A proline at the end of a strand, just ahead of a helix, sits amid the binding site on our target, a type II toxin-antitoxin system RelE/ParE family toxin from Cyanophyceae. Every structure here is predicted, and every binding outcome is inferred from those models, not measured.

The target: MTGSQKCLKVPTRNFERWLKRLIKRYKGSGNKQAFQMFISQLIDNLCIDPRPSNSALEPIPGKMTLPQELEFRKLRFAMPGLRGASGQGRLMYLINSVQNPIIIILVWIYTHEEFEGRPDEKSLQAALQDAINSLPGETDSSDNNGSSRQI

The starting 93-residue minibinder: DDDDDKKFDGPFYRARYRLKDGIYRILYEIPKSSDPDEPDFKKVQIALVDKKGNITVFNADEVDKLSDEGKKALKKFKKKVKKKLKEEDDDDD

Structure prediction before any mutation:
Amino acid sequence: MTGSQKCLKVPTRNFERWLKRLIKRYKGSGNKQAFQMFISQLIDNLCIDPRPSNSALEPIPGKMTLPQELEFRKLRFAMPGLRGASGQGRLMYLINSVQNPIIIILVWIYTHEEFEGRPDEKSLQAALQDAINSLPGETDSSDNNGSSRQI
Amino acid sequence: DDDDDKKFDGPFYRARYRLKDGIYRILYEIPKSSDPDEPDFKKVQIALVDKKGNITVFNADEVDKLSDEGKKALKKFKKKVKKKLKEEDDDDD
Repeated sequence: MTGSQKCLKVPTRNFERWLKRLIKRYKGSGNKQAFQMFISQLIDNLCIDPRPSNSALEPIPGKMTLPQELEFRKLRFAMPGLRGASGQGRLMYLINSVQNPIIIILVWIYTHEEFEGRPDEKSLQAALQDAINSLPGETDSSDNNGSSRQI
Repeated sequence: DDDDDKKFDGPFYRARYRLKDGIYRILYEIPKSSDPDEPDFKKVQIALVDKKGNITVFNADEVDKLSDEGKKALKKFKKKVKKKLKEEDDDDD
């Protein structure tokens, strides 16, 4: 284990869907694999340092509130081999670092080609609500049975 | 651009197993391997959420600390991943 604290990574359905879209931009299985490894390393680095210098607090949408232990952040990264808007990558995530393990919930990944600023307020609110419902041990989400979203 | 959010496929292979000691969340985040017969499971993450809501995370080098049920769940998960990777390799020919 490389970090000083245990970490639980929780990719949301929305994050996975948008990551698949970005993977399709790379031609050939080798380039797709290299990109997936690059993203995997970015996520591992967040487990070591959840608030790196290329990450900032992200404003919460509209009238939405988050559980007090969750922090919404956006990581800036360069898409390998791409330039301009399509090279300006963004990874949105929630942190719970109040307890051990640190929980990193992966909410959205996109480039400025898809969204110049960020996803629209309604879509982002829905993605964040889905991310909250993905928390392990969430009793309020038990009537939704989060396991059905994985099938 | 059609999404199939309910498939068991990469880049995040994941499953939940509801067992007697709690819920096991298993995540395998790996790019497609060049050898689907020998995937590198170093990137596996196993989380047990017990009935009190406590979370214990086991990394790949801590598998020996899992309960017998946890070990069975991991074995089933690895078999499912290997099957899926072989299907993708055969389709790419």

The binder lays a four-stranded sheet against that proline, target Pro11, the preceding Leu8 and Lys9, and the nearby helices. All mutations are in the binder.

Our first trial is Q45E. Binder Gln45, on strand 3, rests against target Leu8 and Lys9 and hydrogen-bonds to the Lys9 backbone. Does predicted binding drop? Yes, it drops. Glutamate forms a salt bridge with Lys9, but gives up the backbone bond and Leu8, and lies near the target's negative Asp44. Those costs probably outweigh the new charge pair.

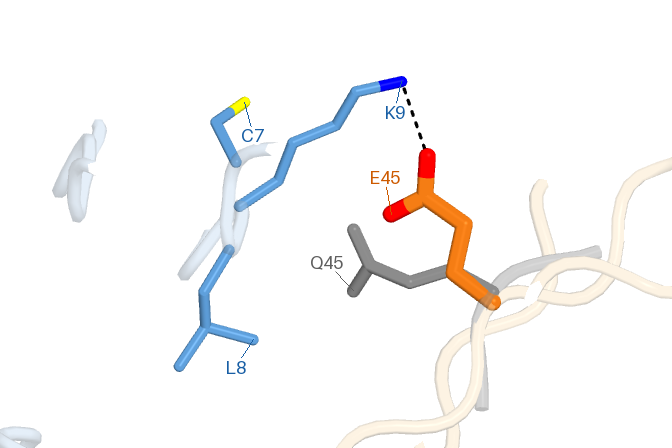
Q45E beside target Cys7, Leu8 and Lys9, with the old side chain gray, the new one orange and target residues blue. Throughout, dashed lines are the polar contacts of just the one model drawn; the text counts only contacts that most of the models share.

Binder Glu29, on strand 2, pairs with target Lys9 near Asp44. What verdict would you give E29D together with Q45R? Unfavourable: predicted binding goes down. Asp29 keeps the salt bridge and hydrogen-bonds to target Ser40, while Arg45 brings positive charge beside Lys9. Both replacements for Gln45 lose its backbone bond, a plausible shared cause, though this trial cannot separate its two mutations.

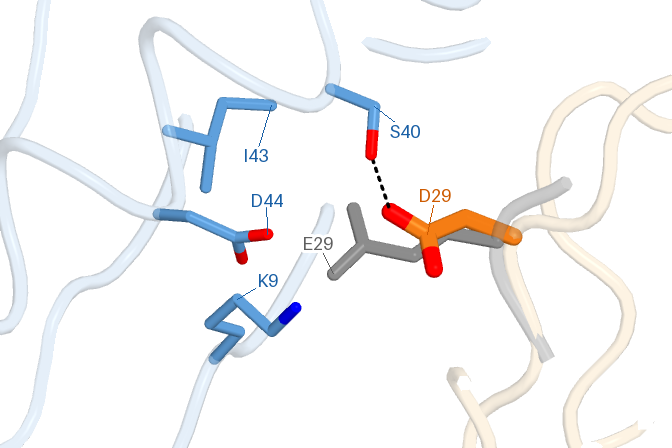
E29D with target Lys9, Ser40, Ile43 and Asp44.

Binder Arg25, also on strand 2, touches target Pro136 and hydrogen-bonds to the Ser134 backbone. How is binding affected by R25L? Positively, the prediction says, and this becomes the current lead. Leu25 finds no consistent partner, so contacts do not explain the gain, although the binder settles differently.

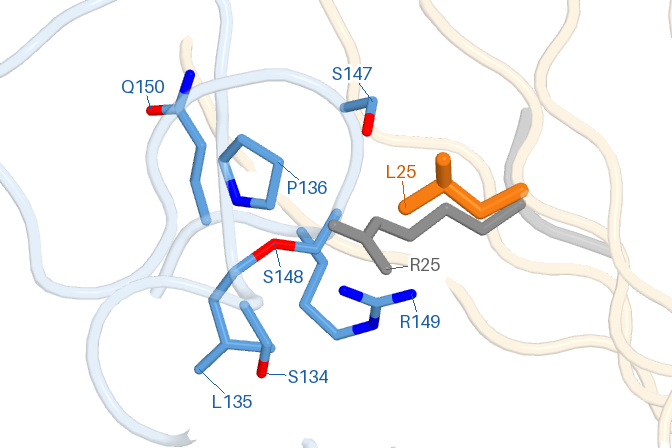
R25L with target Ser134, Leu135, Pro136 and Ser147 through Gln150.

Binder Asn59, in a loop, just grazes target Lys6. Would swapping the current lead for the N59D variant improve predicted binding? No, it is a lateral change, and Asn59 stays. Aspartate does form a salt bridge with Lys6, but may gain little over interacting with water.

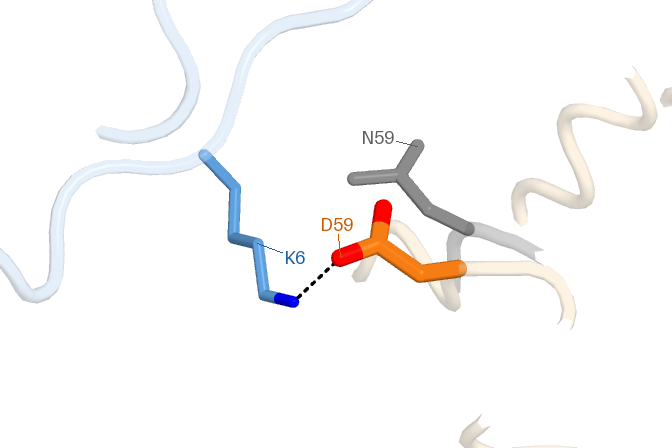
N59D beside target Lys6.

The next trial combines G10L and L27A. Binder Gly10, in a loop, brushes target Glu16 and Lys20, while Leu27, on strand 2, lies against target Pro11. What would you expect this to do to binding? It is predicted to weaken greatly. No reliable bound arrangement emerges, so we have no new contacts to read. Losing either glycine's flexibility or leucine's packing could be responsible.

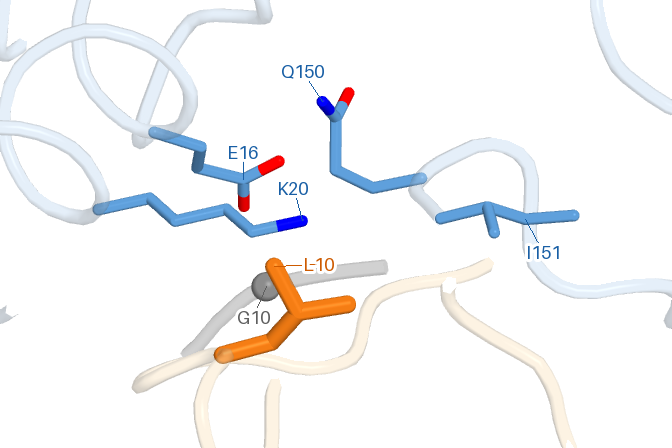
G10L with target Glu16, Lys20, Gln150 and Ile151.

Binder Lys43, on strand 3, bonds with target Ser40 and Asp44, while Ile55, on strand 4, sits against target Leu8 and Pro101. Does a variant with K43Q and I55L bind more tightly than the current lead? No, less tightly in the model. Leu55 keeps both partners and adds target Ile103, but Gln43 holds nothing steadily. The lost salt bridge and hydrogen bond are the likelier cause, though neither mutation is tested alone.

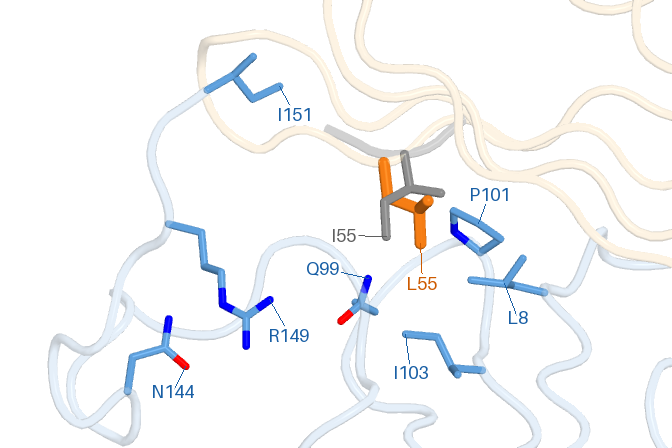
I55L with target residues including Leu8, Gln99, Pro101 and Ile103.

Now judge I55Q, which puts an amide at that same contact with target Leu8 and Pro101: does predicted binding drop? Yes, steeply. Gln55 loses Leu8 and only skims Pro101 and its surroundings, and binder Leu27 slips off target Pro11. This hydrophobic patch probably offers a polar group little in return for shedding water.

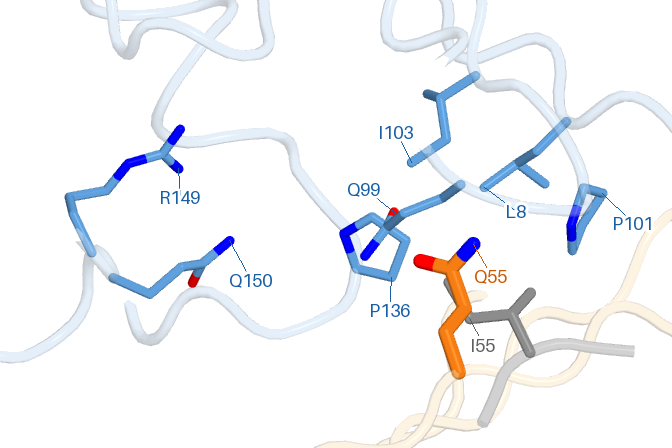
I55Q with target residues including Leu8, Gln99, Pro101, Ile103 and Pro136.

The binder's own Pro11, in a loop, nestles against Glu16, Leu19, Lys20 and Ile23 of a target helix. Its Pro31, on strand 2, hardly reaches target Gln33 and Gln36. What is your verdict on P11Q with P31A? Unfavourable: computed binding goes down. Gln11 touches target Leu19 and hydrogen-bonds to the Gln36 backbone, and Ala31 meets target Gln36 and Met37. Much of binder Pro11's helix contact disappears, which may outweigh these additions.

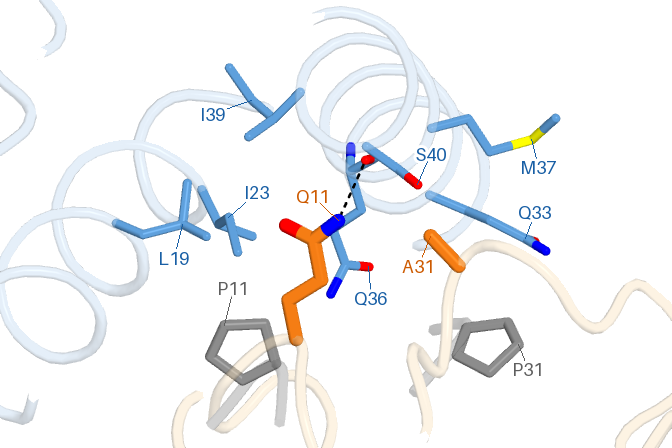
P11Q and P31A with target residues including Leu19, Ile23, Gln33, Gln36 and Met37.

Another trial replaces that helix-facing proline along with binder Asp5, which has no lasting target contact from helix 1. How is predicted binding affected by D5M and P11T? Negatively. Met5 finds no partner, and Thr11 merely brushes target Glu16 and Gln36. Both paired trials suggest that proline's shape and rigidity suit this loop.

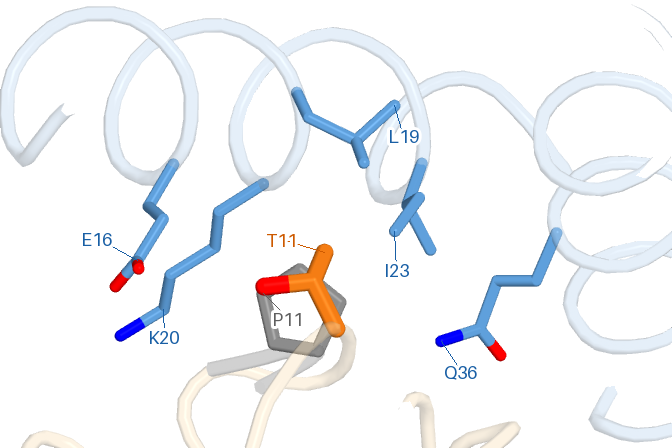
P11T with target Glu16, Leu19, Lys20, Ile23 and Gln36.

On strand 1, binder Arg14 lies against target Pro11, hydrogen-bonds to its backbone and pairs with target Glu16, whereas Arg18 has no regular partner. Would adopting R14A and R18K improve on the current lead? No, a large setback is predicted. Both new residues only graze the target's tail. Losing Arg14's combined packing, hydrogen bond and salt bridge seems more consequential than the conservative change at 18.

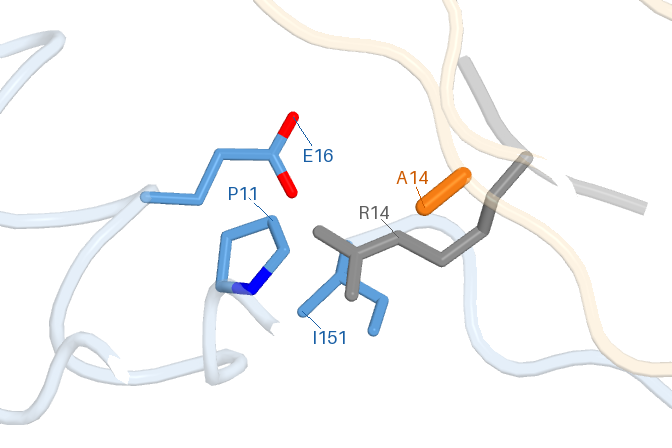
R14A with target Pro11, Glu16 and Ile151.

Consider R16N with P31I. Binder Arg16, on strand 1, makes no consistent contact, and Pro31 only skims target Gln33 and Gln36. What, if anything, should happen to binding? It is predicted to strengthen, and both mutations join the current lead. Ile31 presses against target Gln33, Gln36 and Met37, and binder Ser34 now engages target Ser29 and Gln33, although binder Glu29 loses its salt bridge. Asn16 has no steady partner, so fuller packing along this helix is the likelier explanation.

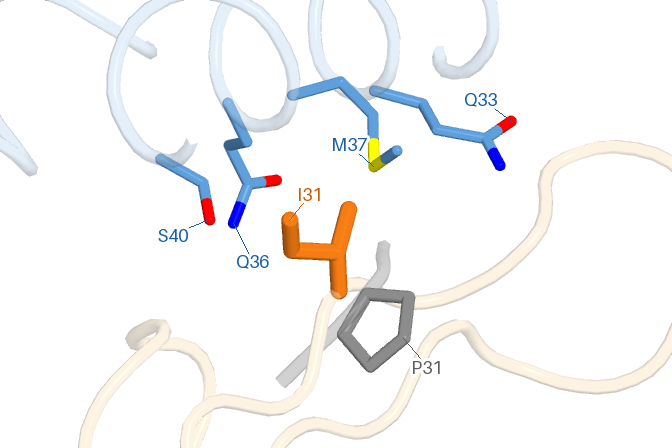
P31I with target Gln33, Gln36, Met37 and Ser40.

L27A now comes alone, shortening the binder side chain that covers target Pro11. Does this variant bind more tightly? No, far less tightly, by prediction. Ala27 loses the proline, and binder Ser34 loses its contacts too. Leucine's bulk appears to seat the sheet, and its removal could suffice to explain the earlier result with G10L.

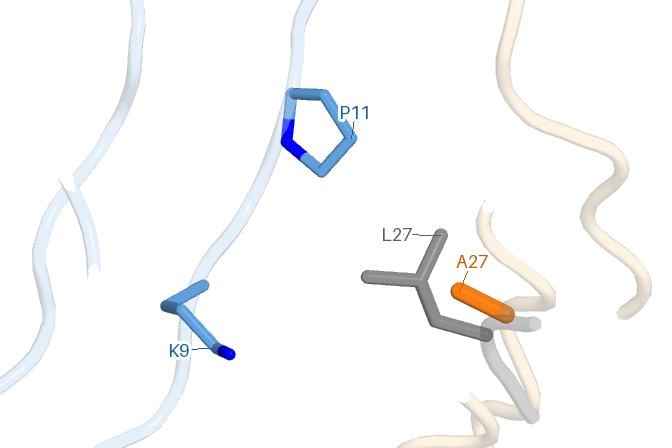
L27A beside target Lys9 and Pro11.

Binder Tyr17, on strand 1, has no lasting contact with the target. Judge Y17L: does predicted binding drop? No, it holds steady, and the current lead keeps tyrosine. Leu17 is equally unengaged, which may explain the tolerance, even though binder Phe12 and Arg14 lose some packing.

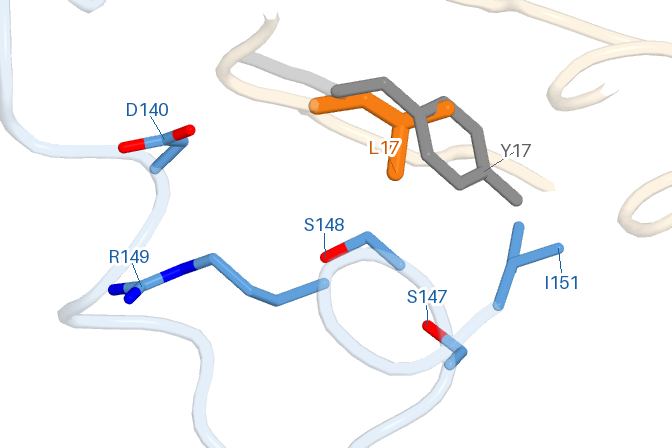
Y17L with target Asp140, Ser147, Ser148, Arg149 and Ile151.

Binder Ala15, on strand 1, and Ala73, in helix 2, also lack regular target partners. What verdict would you give A15L with A73I? Strongly unfavourable: modelled binding falls sharply. Neither new side chain engages the target, yet binder Ser34 lets go and Gln45 loses its packing against target Lys9. Perhaps the added bulk crowds the binder's own fold and distorts its binding face.

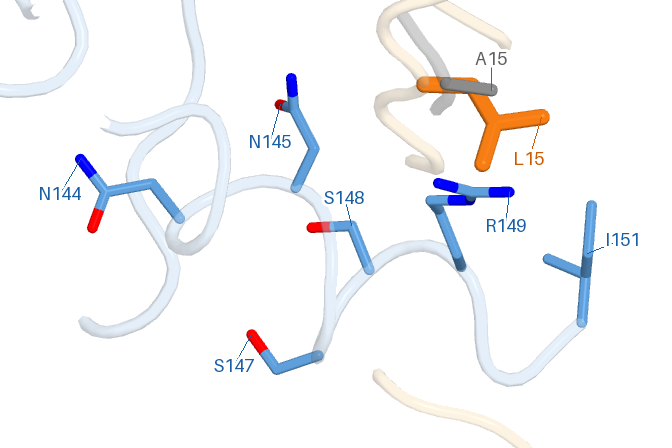
A15L with target tail residues including Asn144, Asn145 and Arg149.

Binder Ile26, on strand 2, has no stable target contact, while Val57, on strand 4, touches target Leu8 and Pro101. How is binding affected by I26Y and V57L? Positively, in the prediction, and both are carried forward. Leu57 keeps valine's partners and adds target Lys6 and Cys7, while binder Ile55 gains target Ile103. Leucine's longer reach plausibly helps, though Tyr26, without a target partner, could contribute indirectly.

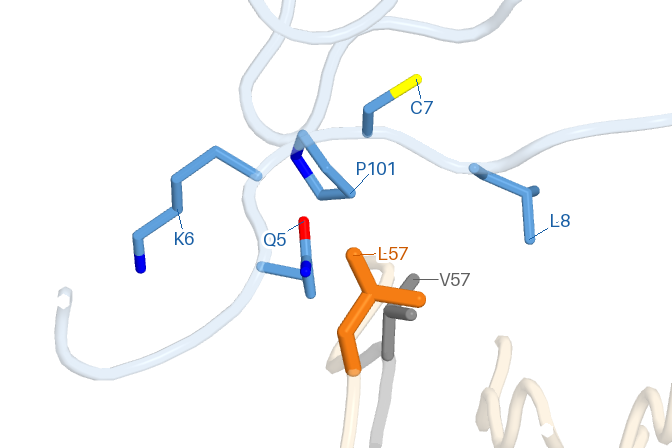
V57L with target Gln5, Lys6, Cys7, Leu8 and Pro101.

I31P restores proline where binder Ile31 meets target Gln33, Gln36 and Met37. Would that swap improve the current lead? No, it is a large predicted setback. Pro31 scarcely reaches Gln33, and binder Ser34 loses its hold, although Glu29 regains its salt bridge to target Lys9. Because Asn16 remains, this trial isolates the value of isoleucine, which probably supplies packing and frees the backbone to position the following loop.

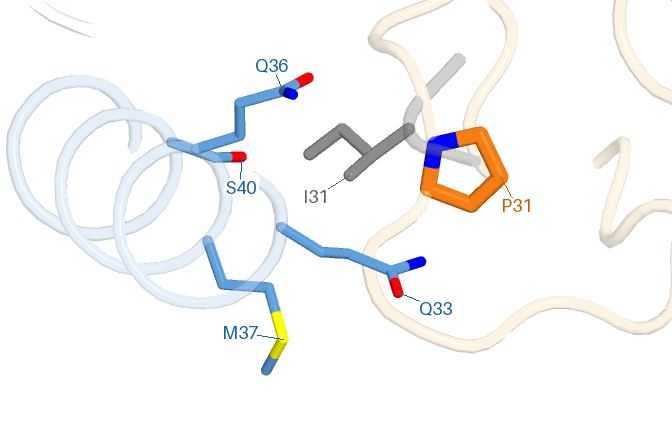
I31P with target Gln33, Gln36, Met37 and Ser40.

The best design overall carries R16N, R25L, I26Y, P31I and V57L. It is predicted to bind far better than the start, with a confidently modelled interface in which binder Leu25 now touches target Leu8 and Pro136.

Its sequence: DDDDDKKFDGPFYRANYRLKDGIYLYLYEIIKSSDPDEPDFKKVQIALVDKKGNITLFNADEVDKLSDEGKKALKKFKKKVKKKLKEEDDDDD

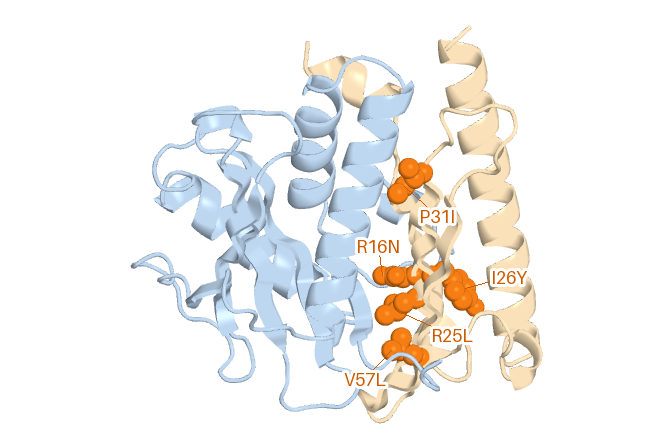
The final complex, with the target pale blue, the binder pale orange and side chains that differ from the start as orange spheres.

So what does this target want? The predictions favor substantial aliphatic side chains across the binder's sheet: Leu27 on target Pro11, Ile31 against target Gln33, Gln36 and Met37, and Ile55 and Leu57 over target Leu8 and Pro101. They favor neutral Gln45 for bonding to the target backbone and, on the evidence of paired mutations, keeping binder Pro11 against the helix and positive Arg14 and Lys43 opposite target Glu16 and Asp44. Leucine is preferred to arginine at 25. Binder Phe12 covers target Phe15, Leu19 and Ile43, but is never varied.

The models argue against charge at 45, a polar group at 55, a small residue at 27, proline at 31, and enlarging 15 and 73 together. Neither newly introduced salt bridge improves predicted binding, so close packing that preserves the backbone hydrogen bonds looks the more promising route.